Substitutions in an antibody Fv against a rhodanese domain-containing protein

The target is a rhodanese domain-containing protein from Coprobacillaceae: MLFGKKDIIKSKEINEAYKEFEEDTSIILLCVDEQVTFDECHPVGAQCFPLRIIEDEAKKMLDKDLKYYVYALRKGTSYTAAKKLVKLGYDAYDLGSSIPFRGPEEGFHKKNRKKRKK

The starting Fv, numbered sequentially along each chain: VH: EVQLVESGGGLVQPGGSLRLSCAASGFTFSNYSMNWVRQAPGKGLEWVGEINNKKRGYTTHYAESVKGRFTISRDDSKNSLYLQMNSLKTEDTAVYYCARSRYTIGKKGRAYYLEDPWGQGTTVTVSS VL: DIVMTQTPLSLSVTPGQPASISCKSSQSLQLSLGNSGLNWVLQKPGQSPQRLIYEYNDRASGVPDRFSGSGSGTDFTLKISRVEAEDVGVYYCMQSLNGPTFGQGTKLEIK

The two are predicted to dock like this:
Amino acid sequence: MLFGKKDIIKSKEINEAYKEFEEDTSIILLCVDEQVTFDECHPVGAQCFPLRIIEDEAKKMLDKDLKYYVYALRKGTSYTAAKKLVKLGYDAYDLGSSIPFRGPEEGFHKKNRKKRKK
Amino acid sequence: EVQLVESGGGLVQPGGSLRLSCAASGFTFSNYSMNWVRQAPGKGLEWVGEINNKKRGYTTHYAESVKGRFTISRDDSKNSLYLQMNSLKTEDTAVYYCARSRYTIGKKGRAYYLEDPWGQGTTVTVSS
Amino acid sequence: DIVMTQTPLSLSVTPGQPASISCKSSQSLQLSLGNSGLNWVLQKPGQSPQRLIYEYNDRASGVPDRFSGSGSGTDFTLKISRVEAEDVGVYYCMQSLNGPTFGQGTKLEIK
């Protein structure tokens, strides 16, 4: 049992992080929204792992040797997920909200997501 | 521009050995896990094996069909991936490609997909 | 090893018509809730293989939206809503769990 690990959550601006992700195969771009939100629109190469399941499923599904760049539509969701992953021993960075993301996207409604920024 | 160029293919007798190379450029080679994939004449694709990057300890994994006979290595200072093939069989006759891979989240282990581009391939013929 | 079985092994399609390729795995490919480690790769004549679909339904960069992937568990499908002449080649499914393996390939030809 880890004794009271300091919860300083590393952060990185999402567009800078995406460039690093594209150039390093050991970086996972992790969307912590629910699947339905992910399917609507997400950065190309992102993978869905909802905040709701982190405590129950991370040990089964996440490799501790990888680096996790964590984002969500809402910055609070992203921060909470990154904090839980760090507490579980994962190398995680909080990217905050996906709203300012300018890279390539895919999904059903990628353009509507950008229009709803206001 | 990302480029992968395989070399070292040729004709070899059953039981022989051969060493393939893959020269990489246009990306930071040391950050990537690398793979060999082969294709026998007129047949489908078959994954041969992988070697992980330095952060993951350069660990290797092999298809069951080649375990104990093939060894994957890399030299990050030369941006090069290698495949040492020993105890060659006629069924090892194939075009051999190298490719980068990217990890994904997965059930109880490593899962990953192969990224574009692949190399152009080098031909190995095992024939008496 | 996880065995990947494709059907059909060959398709001949009139341009503008749809095409569908099935891929069945010998065990579940579920990676996470709502995701599966199933990929689709295309090898055009005389070319190296190229990625079409990753994580069962995500199109790779530059892949037209007429290509779509679906499925779950052990059963997956690649659909082409309107086949074009440039779609000719051999389509492979590939599992991306430990020790990746490919299906046998489906050759797509134009009538």

All structures and effects on binding described here are computed, and none has been tested by experiment.

Q: True or false: isoleucine in place of heavy-chain Tyr32 would boost predicted affinity.

A: True, predicted affinity rises sharply, and this candidate becomes the running best. In CDR-H1, tyrosine hydrogen-bonds to the backbone of target Glu22 and Glu23 and touches Glu23 and Thr25. Isoleucine gives up those bonds and rests against target Asp24 and Thr25, so a compact hydrophobic group may fit this loop better.

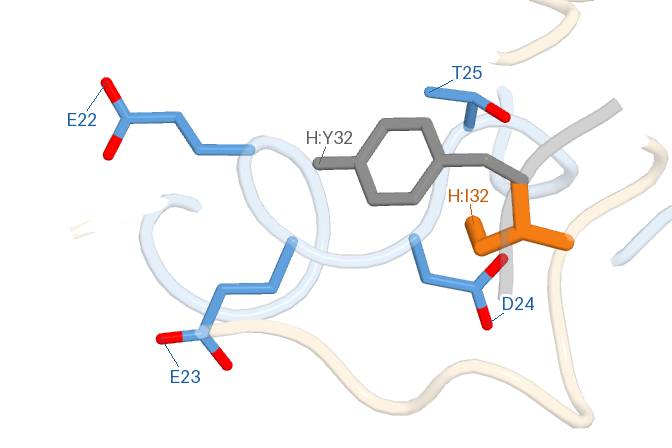
Isoleucine in place of heavy-chain Tyr32 near target Glu22 to Thr25, with the old side chain gray, the new orange and the target's residues blue. In every panel, a dashed line is a polar contact in that particular model; some don't hold up in repeat predictions, and the text doesn't count them.

Q: What is the expected affinity change with serine in place of heavy-chain Gly26?

A: An increase, and the serine is carried forward. Neither residue at this CDR-H1 position holds a steady contact. Elsewhere, heavy-chain Thr28 meets target Asp24, heavy-chain Arg100 bonds to the backbone of target Glu23, and light-chain Asp65 forms a salt bridge with target Lys110, although heavy-chain Ile32 leaves target Thr25. Serine may act indirectly, by making the loop less flexible.

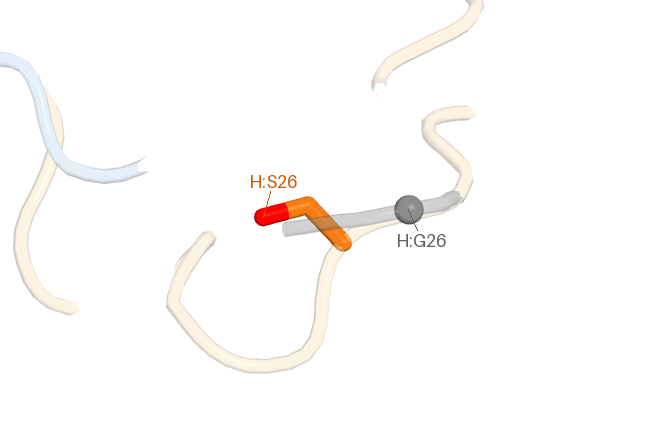
Serine in place of heavy-chain Gly26, with the old binder overlaid on the new pose.

Q: How should a candidate with phenylalanine in place of both light-chain Ser32 and Leu33 rank against the running best?

A: Above it in predicted binding, so both CDR-L1 substitutions stay. Ser32 touches only target Met61, whereas Phe32 also reaches Ile53. Phe33 keeps leucine's contact with target Ile53 but loses Phe49. Aromatic rings plausibly cover this hydrophobic patch better, though neither substitution can be credited alone.

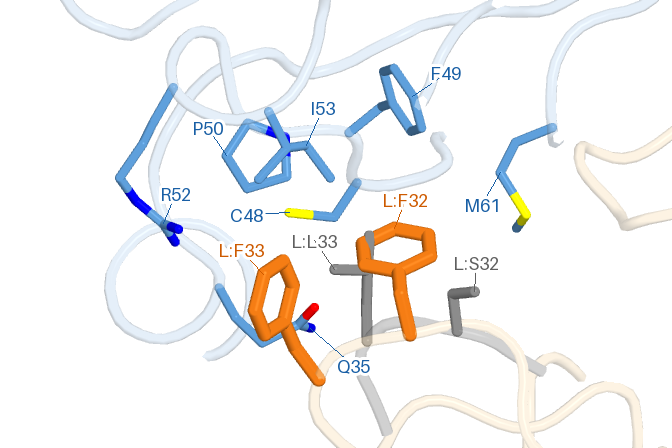
Phenylalanine in place of light-chain Ser32 and Leu33, near target Phe49, Ile53 and Met61.

Q: Is the candidate with glutamine in place of heavy-chain Arg102 predicted to be the better binder?

A: No, it is predicted to be far worse. From CDR-H3, arginine hydrogen-bonds to the backbone of target Phe21, Glu22 and Asp24, where a helix ends. Its positive tip probably suits the carbonyl oxygens there better than shorter, neutral glutamine can, but the candidate cannot be placed reliably on the target.

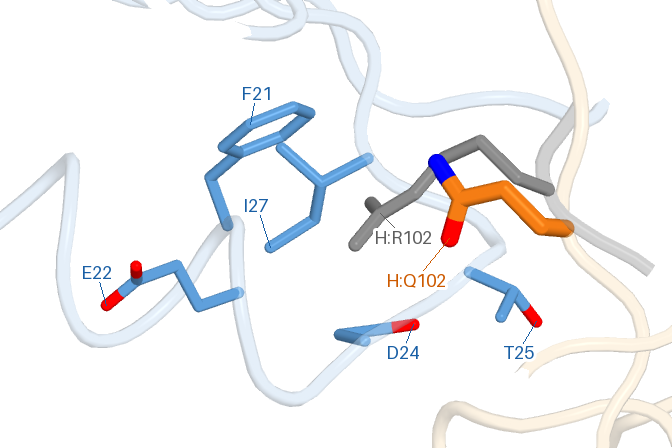
Glutamine in place of heavy-chain Arg102, with target Phe21, Glu22 and Asp24.

Q: What happens to binding with tyrosine in place of heavy-chain Lys55 and arginine in place of heavy-chain Ile105?

A: Predicted binding becomes much weaker. Lys55, in CDR-H2, bonds to the backbone of target Asp65, while Ile105, in CDR-H3, nestles among target Gln47, Phe49 and Leu62. A charge in that largely hydrophobic site could be costly, but the new pose is uncertain and the two effects cannot be separated.

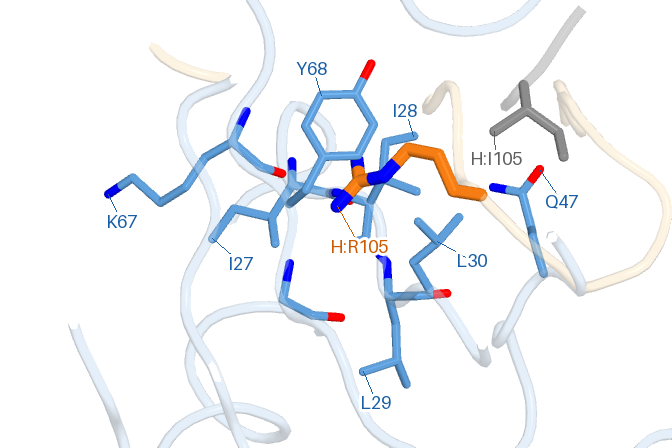
Arginine in place of heavy-chain Ile105, overlaid on the earlier pose near target Ile28, Leu30 and Gln47.

Q: True or false: asparagine in place of heavy-chain Arg56 would raise predicted affinity.

A: False; predicted affinity goes down. This CDR-H2 arginine forms salt bridges with target Asp63 and Asp65, whereas asparagine only grazes Asp65. The acidic loop seems to favor a long, positive partner.

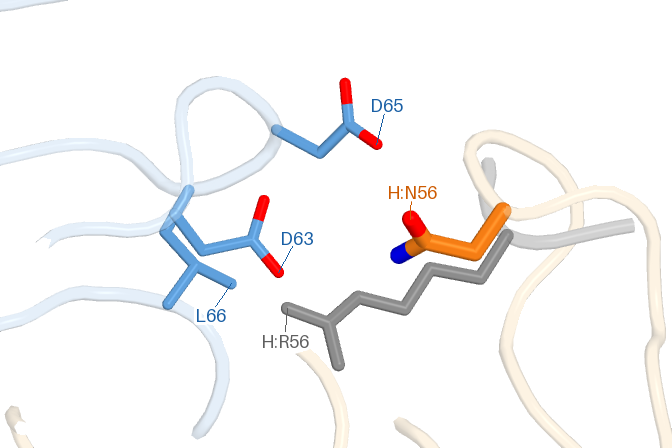
Asparagine in place of heavy-chain Arg56, with target Asp63, Asp65 and Leu66.

Q: What affinity change is expected with asparagine in place of light-chain Asp58 and arginine in place of light-chain Ala60?

A: A decrease. In CDR-L2, Asp58 hydrogen-bonds to target His42, which asparagine hardly reaches. Position 60 trades a faint contact with target Val44 for one with Glu106, and heavy-chain Arg56 loses its salt bridge to target Asp65. The lost polar bonds may explain the drop, though either substitution could be responsible.

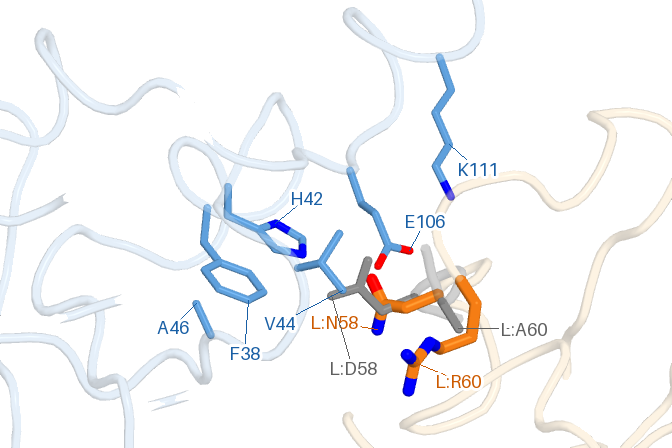
Asparagine in place of light-chain Asp58 and arginine in place of Ala60, with target His42, Val44 and Glu106.

Q: Where should the candidate with glutamate in place of light-chain Tyr54 rank against the running best?

A: Far below it in predicted binding. This framework tyrosine lies against target Val44 and Gly45 and hydrogen-bonds to the Gly45 backbone. No dependable pose emerges with glutamate, which presumably misses the ring's broad surface and, when charged, cannot donate a hydrogen bond.

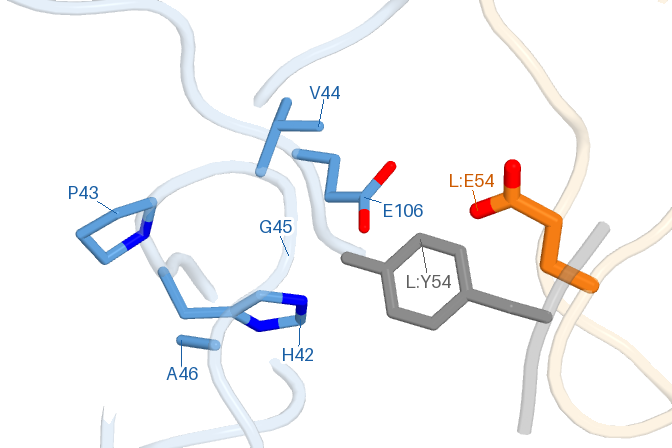
Glutamate in place of light-chain Tyr54, with target Val44, Gly45 and Glu106.

Q: Is serine in place of heavy-chain Ile105 predicted to make a better binder?

A: No, a far worse one is predicted, and its position on the target is unresolved. Small, polar serine probably cannot replace isoleucine's hydrophobic contact with target Phe49 and Leu62. It could in principle still make the backbone hydrogen bond to target Gln47, which suggests that the side chain itself matters.

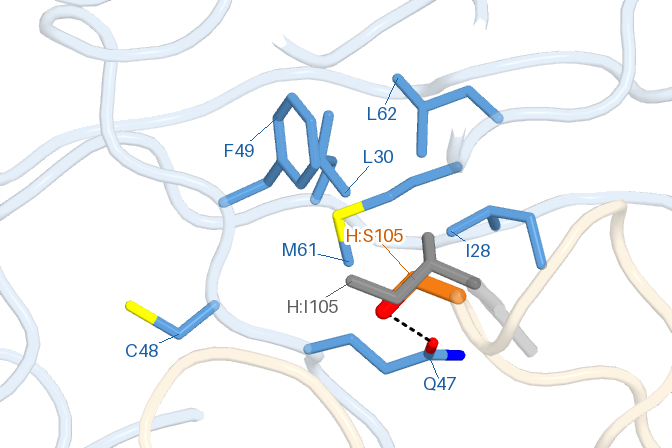
Serine in place of heavy-chain Ile105, with target Gln47, Phe49 and Leu62.

Q: What consequence do histidine in place of heavy-chain Glu115 and tyrosine in place of light-chain Ser61 have for binding?

A: Modeled binding becomes much weaker. Position 115, in CDR-H3, still touches target Thr25, and position 61, in CDR-L2, still touches target Pro104, so local contacts do not explain it. Losses elsewhere may contribute, including the bond from heavy-chain Arg102 to target Glu22 and the contact of light-chain Phe32 with target Ile53.

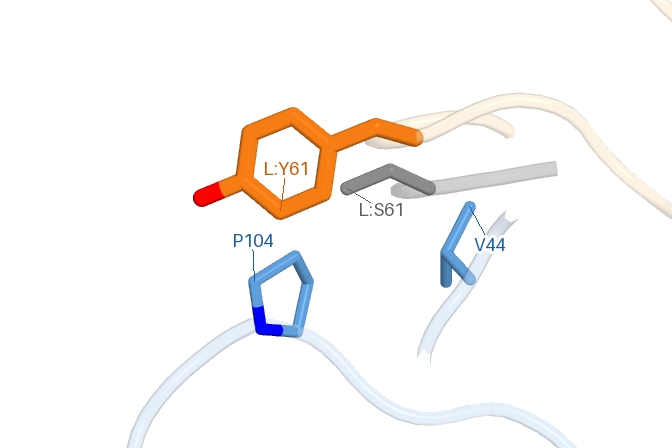
Tyrosine in place of light-chain Ser61, with target Val44 and Pro104.

Q: True or false: arginine in place of heavy-chain Lys55 would improve predicted affinity.

A: False; predicted affinity falls steeply. Arginine keeps the bond to the backbone of target Asp65 and adds a salt bridge with Asp91, but sits against the target's positive Lys67. Heavy-chain Asn31 also shifts its hydrogen bonding from target Asp24 to Thr25. Repulsion and rearrangement may outweigh the new bridge.

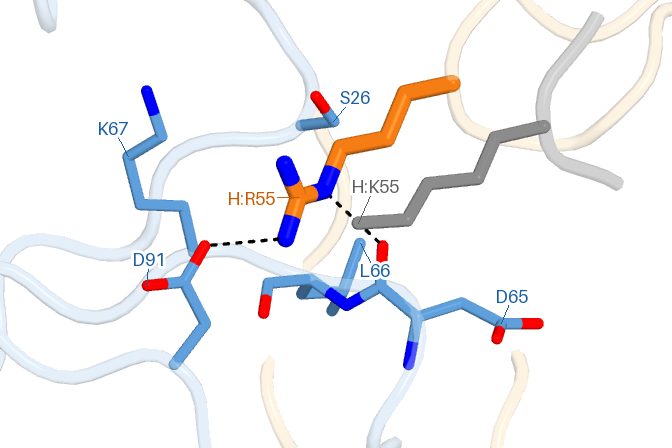
Arginine in place of heavy-chain Lys55, with target Asp65, Lys67 and Asp91.

Q: What is the expected affinity change with leucine in place of heavy-chain Ile105 and threonine in place of light-chain Tyr54?

A: A decrease. Leucine retains target Gln47 and Phe49 and exchanges Leu62 for Leu30. Threonine makes no lasting contact where tyrosine covers target Val44 and Gly45. That loss is a plausible cause, but leucine is not tested alone.

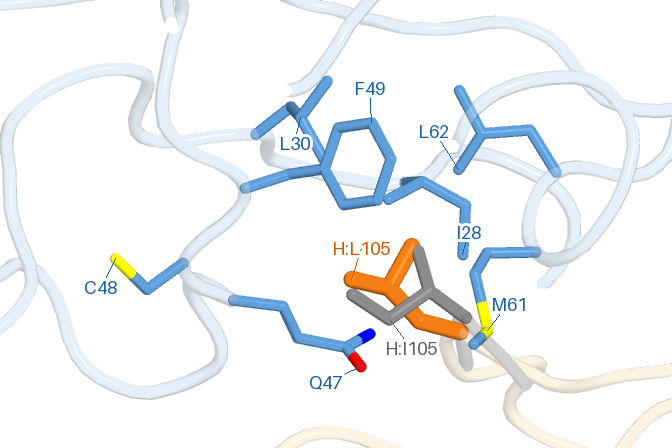
Leucine in place of heavy-chain Ile105, with target Leu30, Gln47, Phe49 and Leu62.

Q: How should threonine in place of heavy-chain Ser101 rank against the running best?

A: Below it in predicted binding. Either residue bonds to target Thr25 through its own backbone, but with threonine, heavy-chain Gly106 loses its backbone bond to target Met61 and light-chain Phe32 leaves target Ile53. The added methyl group may nudge CDR-H3 out of position.

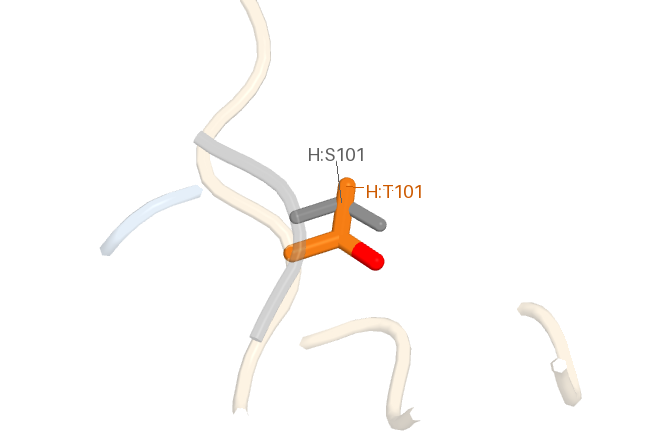
Threonine in place of heavy-chain Ser101.

Q: Is the candidate with tyrosine in place of heavy-chain Thr104 predicted to bind better?

A: No, it is predicted to bind far worse. Both residues touch target Gln47 from CDR-H3, yet heavy-chain Tyr103 parts from target Ser26, light-chain Asp58 loses its bond to target His42, and light-chain Arg59 no longer rests against target Glu106. The bulky ring may disturb how both chains sit.

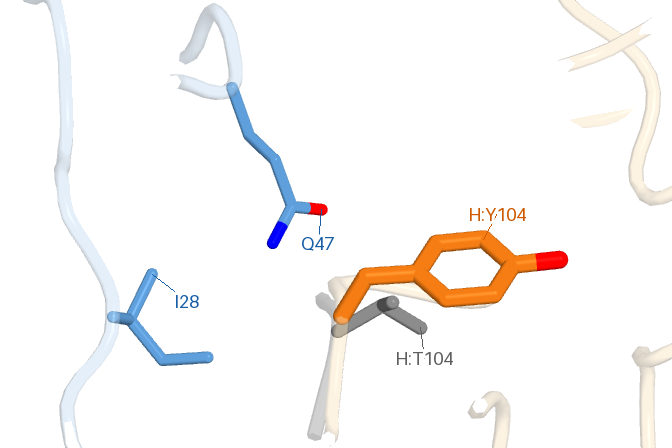
Tyrosine in place of heavy-chain Thr104, with target Ile28 and Gln47.

The best candidate overall, predicted to bind far better than the start, carries heavy-chain Ser26 and Ile32 with light-chain Phe32 and Phe33: VH: EVQLVESGGGLVQPGGSLRLSCAASSFTFSNISMNWVRQAPGKGLEWVGEINNKKRGYTTHYAESVKGRFTISRDDSKNSLYLQMNSLKTEDTAVYYCARSRYTIGKKGRAYYLEDPWGQGTTVTVSS VL: DIVMTQTPLSLSVTPGQPASISCKSSQSLQLFFGNSGLNWVLQKPGQSPQRLIYEYNDRASGVPDRFSGSGSGTDFTLKISRVEAEDVGVYYCMQSLNGPTFGQGTKLEIK

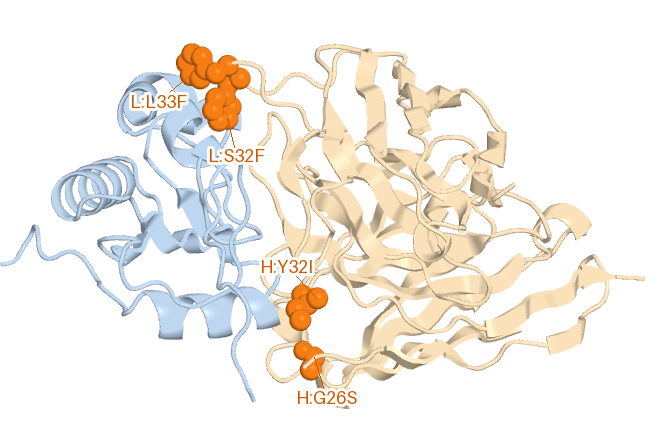
The final complex, with the target pale blue, the binder pale orange and the side chains that differ from the start as orange spheres.

The predictions favor an interface centered on heavy-chain CDR-H3, with arginine at 102 for the target's backbone, hydrophobic isoleucine at 105 for target Phe49 and Leu62, and small residues nearby, serine at 101 and threonine at 104. Elsewhere on the heavy chain they favor serine at 26, isoleucine at 32, and Lys55 and Arg56 facing the target's acidic loop. On the light chain they favor the phenylalanine pair at 32 and 33 by target Ile53 and Met61, tyrosine at 54 over target Gly45, and probably aspartate at 58 for target His42. They disfavor shorter, neutral replacements for heavy-chain Arg56 and Arg102, polar groups at heavy-chain 105, and added bulk at heavy-chain 101 or 104. Even the conservative change to arginine at heavy-chain 55, beside target Lys67, is predicted to be costly.